Mutating an antibody Fv against a winged helix DNA-binding domain-containing protein

The target was a winged helix DNA-binding domain-containing protein: MSLFAHASLEEVIHGRARLAILAFLSTVGKADFVTLRGEVRISDGNLSQHLKKLEDAGYIRLDKTMASGKPRTIANLTVEGRDAFYAYLDHLQSLLNAIPERGAEV

The starting Fv had a heavy chain (HC) and a light chain (LC), each numbered sequentially: VH: QLQLQESGPGLVKPSETLTLTCTVSGGSINNLAYEWVWIRQPPGKGLEWIGHIHLLLPPVYNPSLKSRVTVSVDTSKNQFSLKLNSVAATDTALYYCARLAAYPSRYEIDIWGQGTLVTVSS VL: QSALTQPASVSGSPGQSITISCTGTSSDFEDYEYFSWYQQHPGKAPELMIYKDSTRPSGVSDRFSGSKSGNTASLTISGLQAEDEADYYCSSLGGGNQYVFGGGTKLTVL

Here is the predicted structure of the unmutated complex.
């Protein structure tokens, strides 16, 4: 495999924010918006956009509810999202393993 | 063929810390397609999940044990470890290390260690 | 009180077929697809018999089959033999990203 086949990495997951969101959710399964913002350290506007991209890809499910009369959004990691995240990690390891060792070039 | 072997004390006093190590042989622990798992079985009872770890992620623990348990990996020694603080008689069990296929999502443990009995006794 | 409920025991005669059930009781099971089954003989480590609901690992007899319907997974052992006498555990990923085992079923071969 070419060292430059990095385009095979999942585009929706290959980003600082969405990768962090999926990493956290792979640990806890689900989290509300406030918890995600605190753990991933992301602004409200940017977090909503990233969650929408993950939802559109089928990697999370957003449940909107009312708690104490206030809106609450809960992001749930889907089975497809968990699979895609672990596949991303495995593909990244394969890319890193394909890098020539020091001194392999002319 | 990849094999797992538990090692550690067979006897621990109440309130002390239990430390177990699992040595991986015949393969590498540095494989992101798998997770590394601790499971226990009290004498005459069923299997209980303690926790698991993927090399790039924080460990996940059984909530009933979370305040007392730590799972860690040492890739340079091809080992992963269990630390259980403040043990009591109810922690007496046969302890297994195991390998879990994490990708694709299969939720199966395909390799088990032989198990090591830990008795908590004063 | 496991989130996966199995009968405490089942029995059958040599040559018969038996089925062991495993039923999820948590609403969180809506997000989880796969069940696994493990066989444990006395004094031995558990051994994987079925994964992904119905797949046998290499080396497992085709007398063992698995299936799933709704929240219930089933392990069927056909042509029952004395060596099938063991404890059987189901497992799956429960809510909160926790792996869970059923309480176990003792199979007795009469």
């Amino acid at each position: 495999m070419s060292l430059f086949a990095h385009a095979s990495l999942e585009e929706v997951i290959h980003g600082r924010a969405r990768l962090a969101i999926l990493a956290f959710l792979s640990t806890v399964g689900k989290a509300d918006f406030v918890t995600l913002r605190g753990e991933v350290r992301i602004s409200d506007g940017n977090l909503s956009q990233h969650l929408k991209k993950l939802e559109d890809a089928g990697y999370i499910r957003l449940d909107k509810t009312m708690a104490s009369g206030k809106p609450r959004t809960i992001a749930n990691l889907t089975v497809e999202g968990r699979d895609a995240f672990y596949a991303y990690l495995d593909h990244l390891q394969s890319l890193l393993n394909a890098i020539p060792e020091r001194g392999a070039e002319v | 063929q990849l094999q797992l072997q538990e090692s550690g004390p067979g006897l621990v006093k109440p309130s002390e810390t239990l430390t177990l190590t699992c040595t991986v042989s015949g393969g590498s622990i540095n494989n992101l397609a798998y997770e590394w798992v601790w499971i226990r079985q009290p004498p005459g009872k069923g299997l209980e999940w303690i926790g698991h770890i993927h090399l790039l992620l924080p460990p996940v623990y059984n909530p009933s044990l979370k305040s007392r348990v730590t799972v860690s990996v040492d890739t340079s020694k091809n080992q992963f470890s269990l630390k259980l603080n403040s043990v009591a008689a109810t922690d007496t069990a046969l302890y297994y290390c195991a390998r879990l296929a994490a990708y694709p999502s299969r939720y199966e443990i395909d390799i088990w260690g032989q198990g090591t009995l830990v008795t908590v006794s004063s | 009180q496991s989130a996966l409920t199995q009968p405490a025991s089942v029995s059958g005669s040599p040559g018969q077929s038996i089925t062991i059930s495993c039923t999820g009781t948590s609403s969180d099971f809506e997000d989880y697809e796969y069940f696994s089954w493990y066989q444990q003989h006395p004094g031995k480590a558990p051994e994987l018999m079925i994964y992904k609901d119905s797949t046998r690992p290499s080396g497992v007899s085709d007398r063992f089959s698995g299936s799933k319907s709704g929240n219930t997974a089933s392990l069927t052992i056909s042509g029952l033999q004395a060596e099938d006498e063991a404890d059987y555990y189901c497992s799956s990923l429960g809510g909160g990203n926790q792996y869970v085992f059923g309480g176990g079923t003792k199979l007795t071969v009469l």

All structures and outcomes here were computed predictions, and none was measured.

1. The first variant combined HC V60T in CDR-H2, HC Y103I in CDR-H3 and LC D28W in CDR-L1, and was predicted to destabilize the complex with the target. The mutations added a hydroxyl, exchanged an aromatic ring for a branched chain and replaced a charge with a bulky indole. Neither design could be placed reliably on the target, so contacts offered no explanation. The starting design remained the parent sequence.

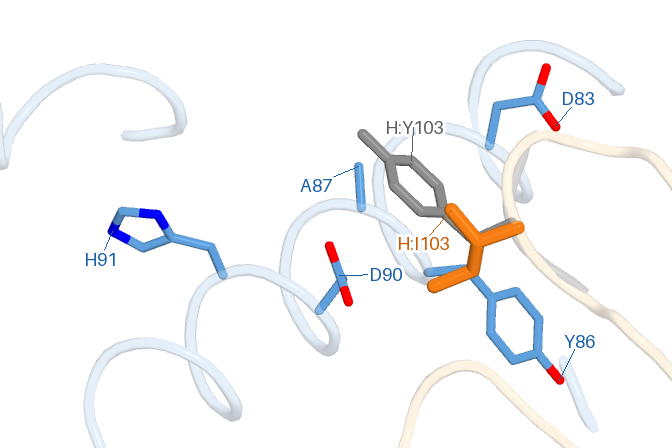
HC Y103I is shown near target Tyr86, Ala87 and Asp90, with the old side chain gray, the new one orange and target residues blue. Dashes in these pictures mark polar contacts in a single prediction; a bond that most other predictions lack is treated as absent in the text.

2. For HC Y103M with LC L93D in CDR-L3, predicted affinity was compromised. A flexible thioether replaced the ring, and a carboxylate replaced a hydrophobic side chain. The binding geometry was still uncertain, leaving the cause unknown, and both mutations were dropped.

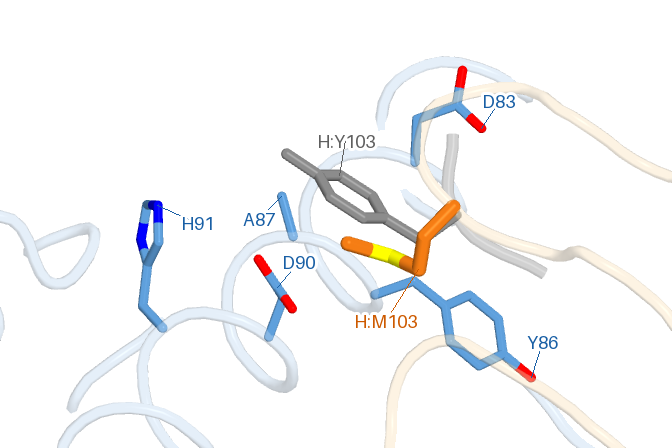
HC Y103M is shown with target Asp83, Tyr86 and Asp90.

3. Modelling placed HC L57H, HC S105M and LC N97S together below the parent sequence. They made CDR-H2 more polar, made CDR-H3 more hydrophobic and shortened a side chain in CDR-L3. Again there was no dependable interface to interpret, and the parent sequence stood.

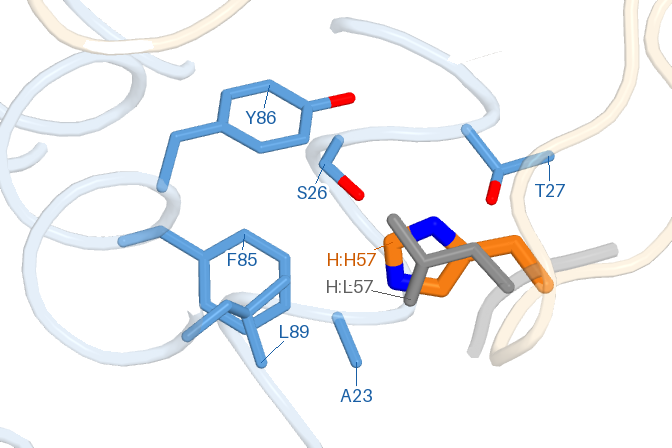
HC L57H is shown with target Ala23, Thr27 and Phe85.

4. The combination of HC Y103L, LC D53V in CDR-L2 and LC N97G was computed to destabilize the complex. Its placement on the target was also unresolved, and it was discarded. Isoleucine, methionine and leucine had now each appeared at HC 103 without a gain, although their companion mutations could have been responsible.

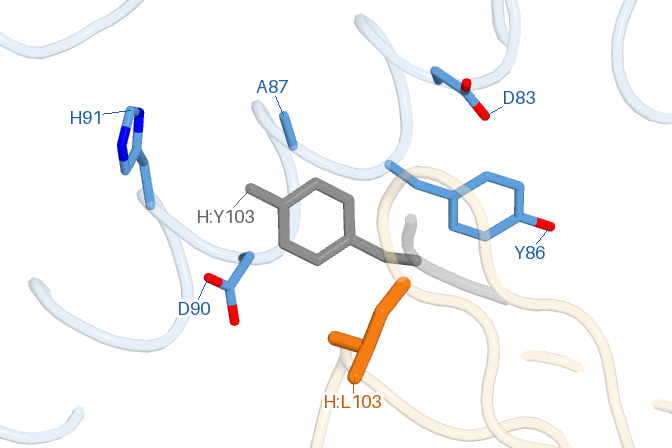
HC Y103L is shown with target Tyr86, Asp90 and His91.

5. With HC A33L in CDR-H1, HC Y103K and LC G94L, predicted affinity improved. The Fv now took up a well-defined position, with HC Leu33 resting against target Asp90 and Gln93. HC Lys103 only grazed target Tyr86, and LC Leu94 made no consistent contact. Leucine reaches farther than alanine and may have given CDR-H1 a foothold on this helix, but its effect was not isolated. All three mutations entered the parent sequence.

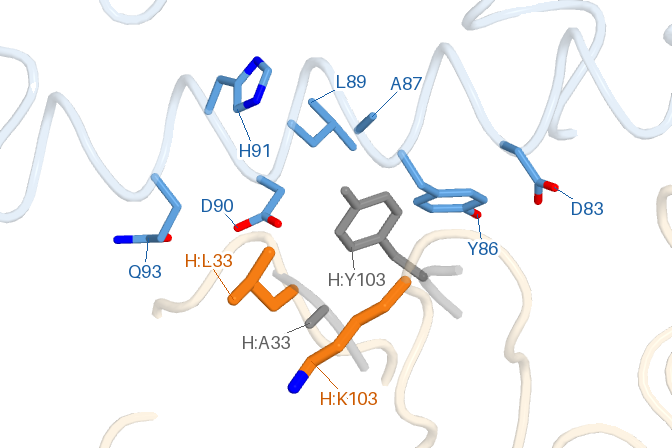
HC Y103K and HC A33L are shown with target Tyr86, Asp90 and Gln93.

6. HC P58F with LC L93Q fell below the new parent sequence in the predictions. HC Phe58 lay against target Thr27, which proline had only brushed, and LC Gln93 packed against target Arg82 as leucine had. HC Tyr107 also came to rest on that arginine, but the backbone of LC Gly96 lost its hydrogen bond to it. The extra packing may not have repaid the loss of this bond or of proline's restraint on the loop. Neither mutation was kept.

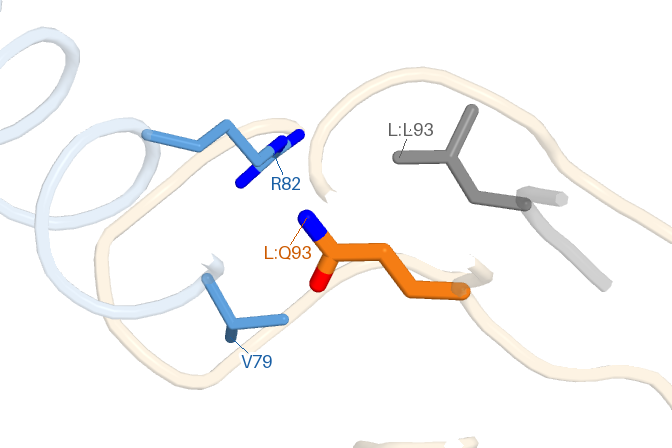
LC L93Q is shown with target Val79 and Arg82.

7. Together, HC P58A, HC P104L and LC Y34V were expected to destabilize the complex. HC Pro104 had sat against target Tyr86 and Ala87, whereas leucine merely skimmed target Asp83. LC Val34 lacked the hydroxyl of tyrosine, and the hydrogen bond from this position to target Asp83 disappeared. Contact at HC 58 stayed marginal. A new hydrogen bond from HC Ser105 to target Asp83 and packing of HC Tyr107 against target Arg82 apparently did not compensate, and the variant was set aside.

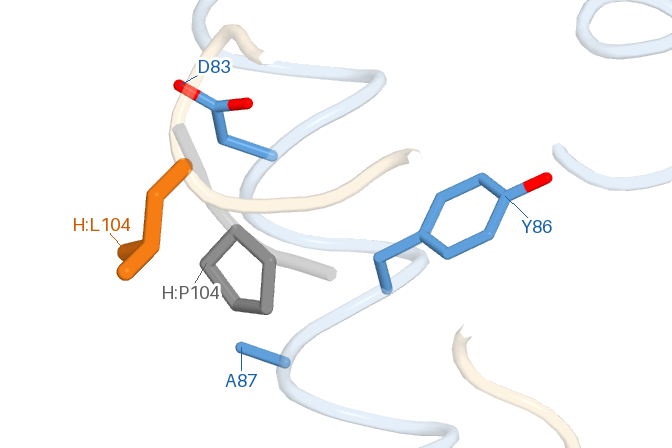
HC P104L is shown with target Asp83, Tyr86 and Ala87.

8. For HC L56I with LC Y32D, computed affinity improved. HC Ile56 stayed at the fringe of target Leu89, while LC Asp32 packed against target Val79, where tyrosine had made no lasting contact. The rest of CDR-L1 engaged as well: LC Glu30 and Glu33 formed salt bridges with target Arg61 and Arg82, respectively, and LC Tyr34 met target Val79. The backbone hydrogen bond from LC Gly96 to target Arg82 was lost. A smaller, acidic residue plausibly helped the loop settle near the arginines, though the mutations were not tested separately. Both were carried forward.

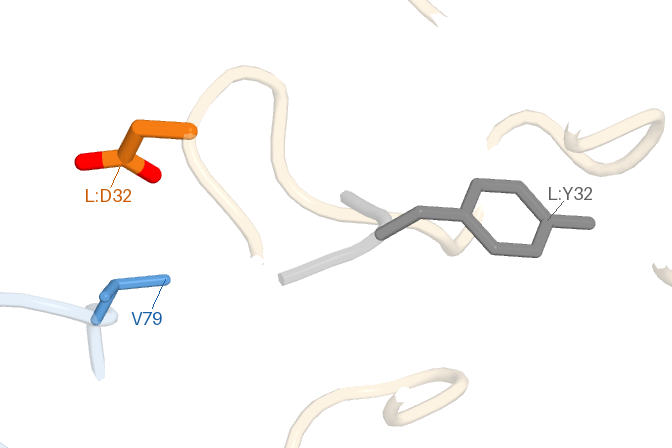
LC Y32D is shown beside target Val79, with the old binder laid onto the new pose.

9. The calculation put HC N31T with HC H54V below the parent sequence. HC Thr31 kept a glancing contact with target Gln93, and HC Val54 still grazed target Leu89 but no longer reached target Tyr86. Elsewhere, HC Leu57 lost its packing with target Ala23, HC Pro104 its packing with target Tyr86, and HC Ser105 its backbone hydrogen bond to target Asp83. HC Tyr107 gained contacts with target Arg82 and Asp83. This suggested that peripheral residues could influence how the central ones were seated. The parent sequence was retained.

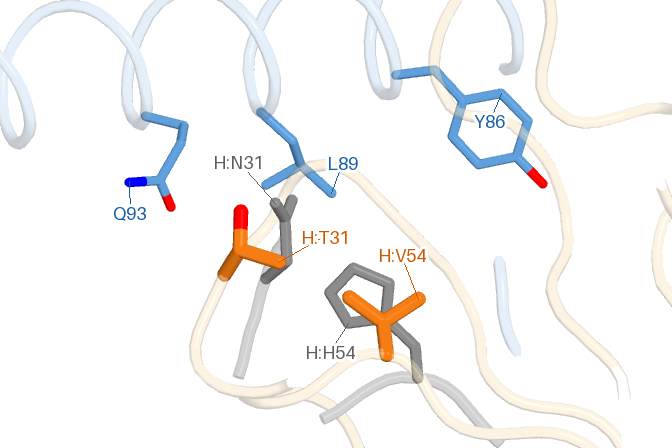
HC H54V and HC N31T are shown with target Tyr86, Leu89 and Gln93.

10. HC L32Q with LC G95S was predicted to destabilize the complex greatly. HC Leu32 had nestled against target Leu92 and Gln93, with a backbone hydrogen bond to the latter, and LC Gly95 had lightly touched target Gly29. The variant could no longer be positioned with confidence and was rejected. A polar amide is a poor partner for a leucine side chain, but replacing glycine could also have disturbed CDR-L3.

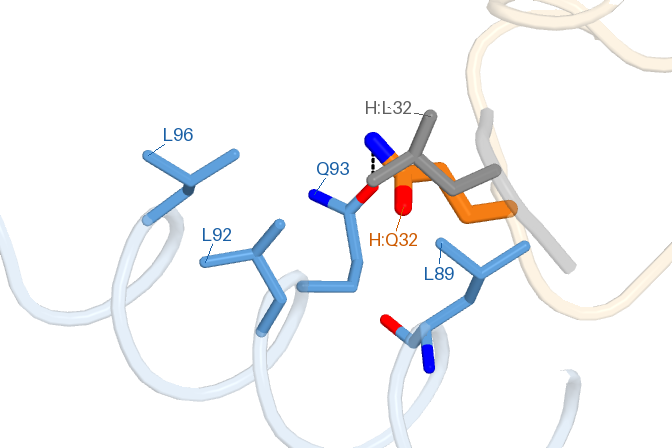
HC L32Q is shown with target Leu89, Leu92, Gln93 and Leu96.

11. With LC G95L, G96N and N97G, all in CDR-L3, modelled affinity improved. LC Leu95 packed across target Thr78, Val79 and Arg82, supplying a hydrophobic surface that glycine lacked. LC Asn96 skirted target residues Ser26 to Gly29, while LC Gly97 gave up asparagine's hydrogen bonding to the backbone of target Thr27 and Val28. In CDR-H3, HC Pro104 gained packing with target Asp83, and HC Tyr107 hydrogen-bonded to that aspartate and leaned on target Arg82. These gains seemed to outweigh the losses, which also included the LC Glu30 salt bridge and packing by HC Pro58 and LC Tyr34. The three mutations were adopted as a set.

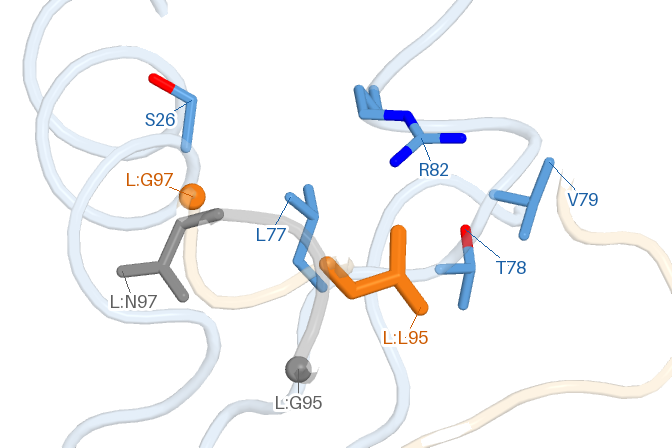
LC G95L and LC N97G are shown with target Ser26, Thr78, Val79 and Arg82, with the old binder laid onto the new pose.

12. HC L32I, HC A102Q and LC L93D were computed to lie far below the parent sequence. Their own contacts did not explain this, since all were preserved and HC Ile32 even added target Leu89. However, LC Glu33 lost its salt bridge with target Arg82, HC Ser105 lost its backbone hydrogen bond to target Asp83, and HC Pro104 traded target Asp83 for Asp90. Disruption of this polar network was a possible cause. None of the mutations was kept.

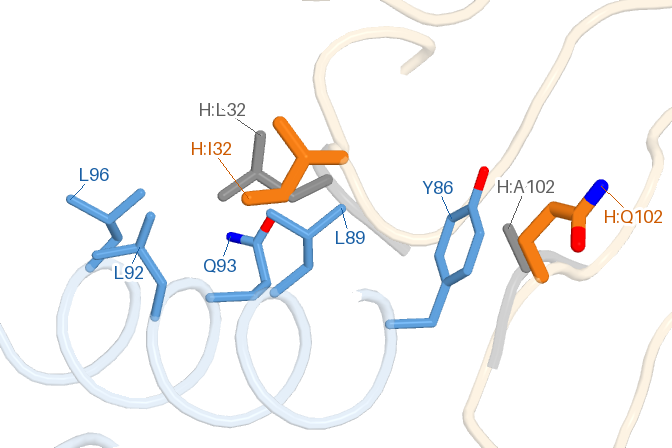
HC L32I and HC A102Q are shown with target Tyr86, Leu89, Leu92 and Gln93.

13. The variant with HC P104D, LC D32E and LC L93I strongly destabilized the modelled complex. HC Pro104 had fitted against target Asp83, Tyr86 and Ala87; aspartate lost that packing and brought a negative charge close to target Asp90. LC Glu32 still met target Val79, and LC Ile93 kept the backbone hydrogen bond to target Arg82. Lost packing and repulsion at HC 104 were therefore the likeliest causes, and a new salt bridge between HC Lys103 and target Asp90 did not rescue the variant. The parent sequence stood.

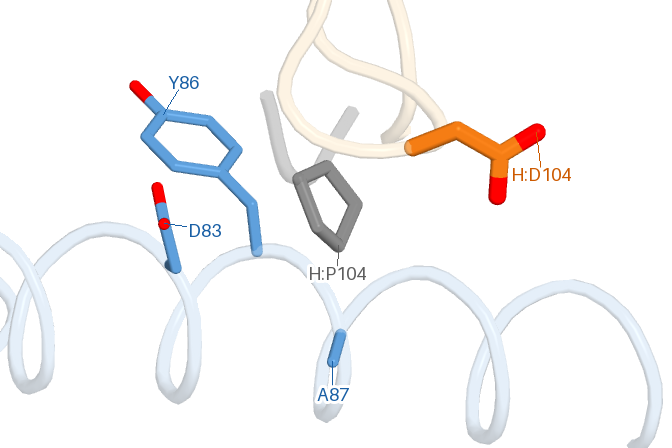
HC P104D is shown with target Asp83, Tyr86 and Ala87.

14. For HC E35D with HC A102L, predicted affinity improved. Shortening HC Glu35 to aspartate removed a hydrogen bond to target Tyr86 and left no stable contact. HC Leu102 packed against the same tyrosine, as alanine had, but offered the ring more nonpolar surface. The shorter acid may have made room for the larger leucine, although their separate contributions remained unknown. Both mutations joined the parent sequence.

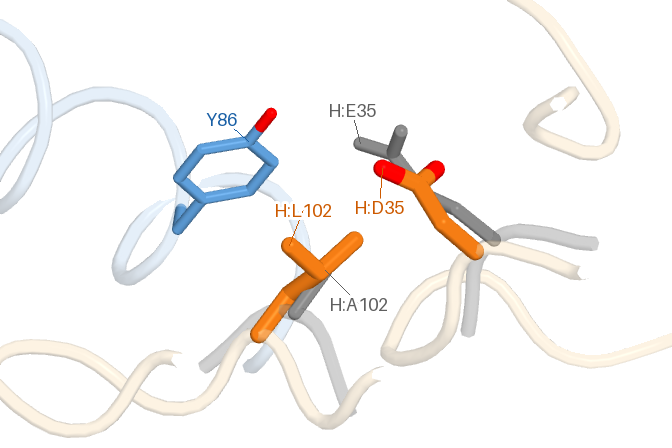
HC A102L and HC E35D are shown with target Tyr86.

15. Prediction placed HC I56L, LC E33R and LC G97D far below the parent sequence. Reversing the charge at LC 33 abolished the salt bridge with target Arg82, and the new arginine found no regular partner on the target. LC Asp97 gained packing with target Thr27, LC Leu94 gained a backbone hydrogen bond to target Arg82, and HC 56 remained peripheral. The broken charge pair was the most plausible cause, though the loss of a flexible glycine may have contributed. The variant was dropped.

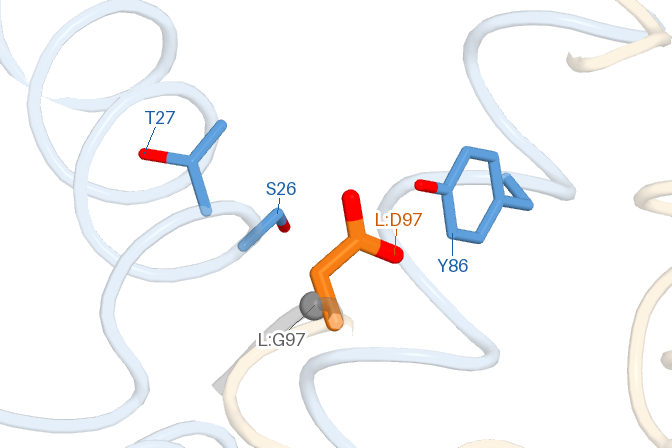
LC G97D is shown with target Ser26, Thr27 and Tyr86.

16. HC L32V, HC Y107E and LC N96L were predicted to destabilize the complex severely. No reliable binding geometry remained. Beforehand, HC Leu32 had engaged target Leu92 and Gln93, HC Tyr107 had spanned target Arg82, Asp83 and Tyr86, and LC Asn96 had rested on target Val28. Valine's shorter reach and a carboxylate in place of a hydrogen-bond partner for target Asp83 could each have been harmful. The parent sequence was unchanged.

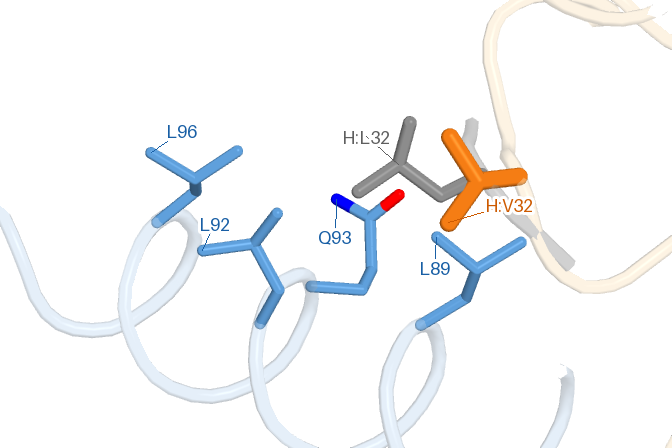
HC L32V is shown with target Leu89, Leu92, Gln93 and Leu96.

The best design overall was variant 14, which had a confidently modelled interface and was predicted to be far better than the start. It carried HC A33L, E35D, L56I, A102L and Y103K, together with LC Y32D, G94L, G95L, G96N and N97G.

Its sequence was: VH: QLQLQESGPGLVKPSETLTLTCTVSGGSINNLLYDWVWIRQPPGKGLEWIGHIHLILPPVYNPSLKSRVTVSVDTSKNQFSLKLNSVAATDTALYYCARLALKPSRYEIDIWGQGTLVTVSS VL: QSALTQPASVSGSPGQSITISCTGTSSDFEDDEYFSWYQQHPGKAPELMIYKDSTRPSGVSDRFSGSKSGNTASLTISGLQAEDEADYYCSSLLLNGQYVFGGGTKLTVL

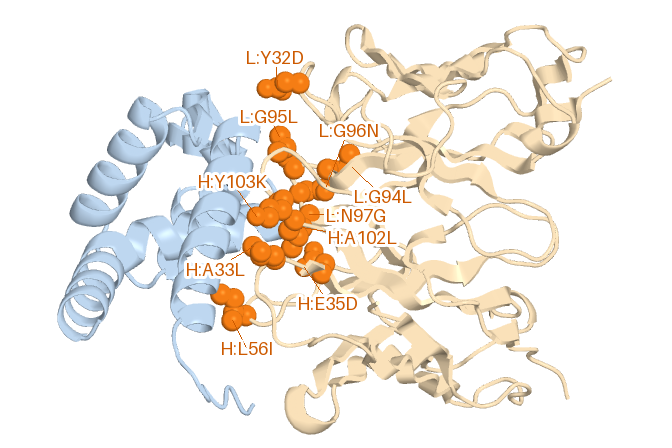
The whole final complex is shown with the target pale blue, the binder pale orange and the side chains that differ from the start as orange spheres.

The predictions favored nonpolar packing along the target helix running from Val79 to Leu96. Leucines at HC 32 and 33 covered target Asp90, Leu92 and Gln93, while HC Leu102, Pro104 and Tyr107 gathered around target Tyr86. LC Leu95 covered target Leu77 to Val79 and Arg82, with CDR-L1 also resting on target Val79. On the neighboring helix, target Ala23, Thr27 and Val28 were met by HC Leu57, HC Val60 and LC Asn96, respectively. The favored polar contacts centered on target Arg82, which took an acid at LC 33 and a backbone hydrogen bond from LC 93, and on target Asp83, which bonded to HC Tyr107 and the backbone of HC Ser105.

The predictions disfavored variants that replaced HC Leu32, even conservatively, or that replaced HC Pro104 or LC Leu93. Acids at HC 104 or 107 and a positive charge at LC 33 accompanied large losses. Because mutations always came in groups, these preferences were inferences. Overall, the models favored adding leucine-sized surface against the helix while preserving the partners of target Arg82 and Asp83.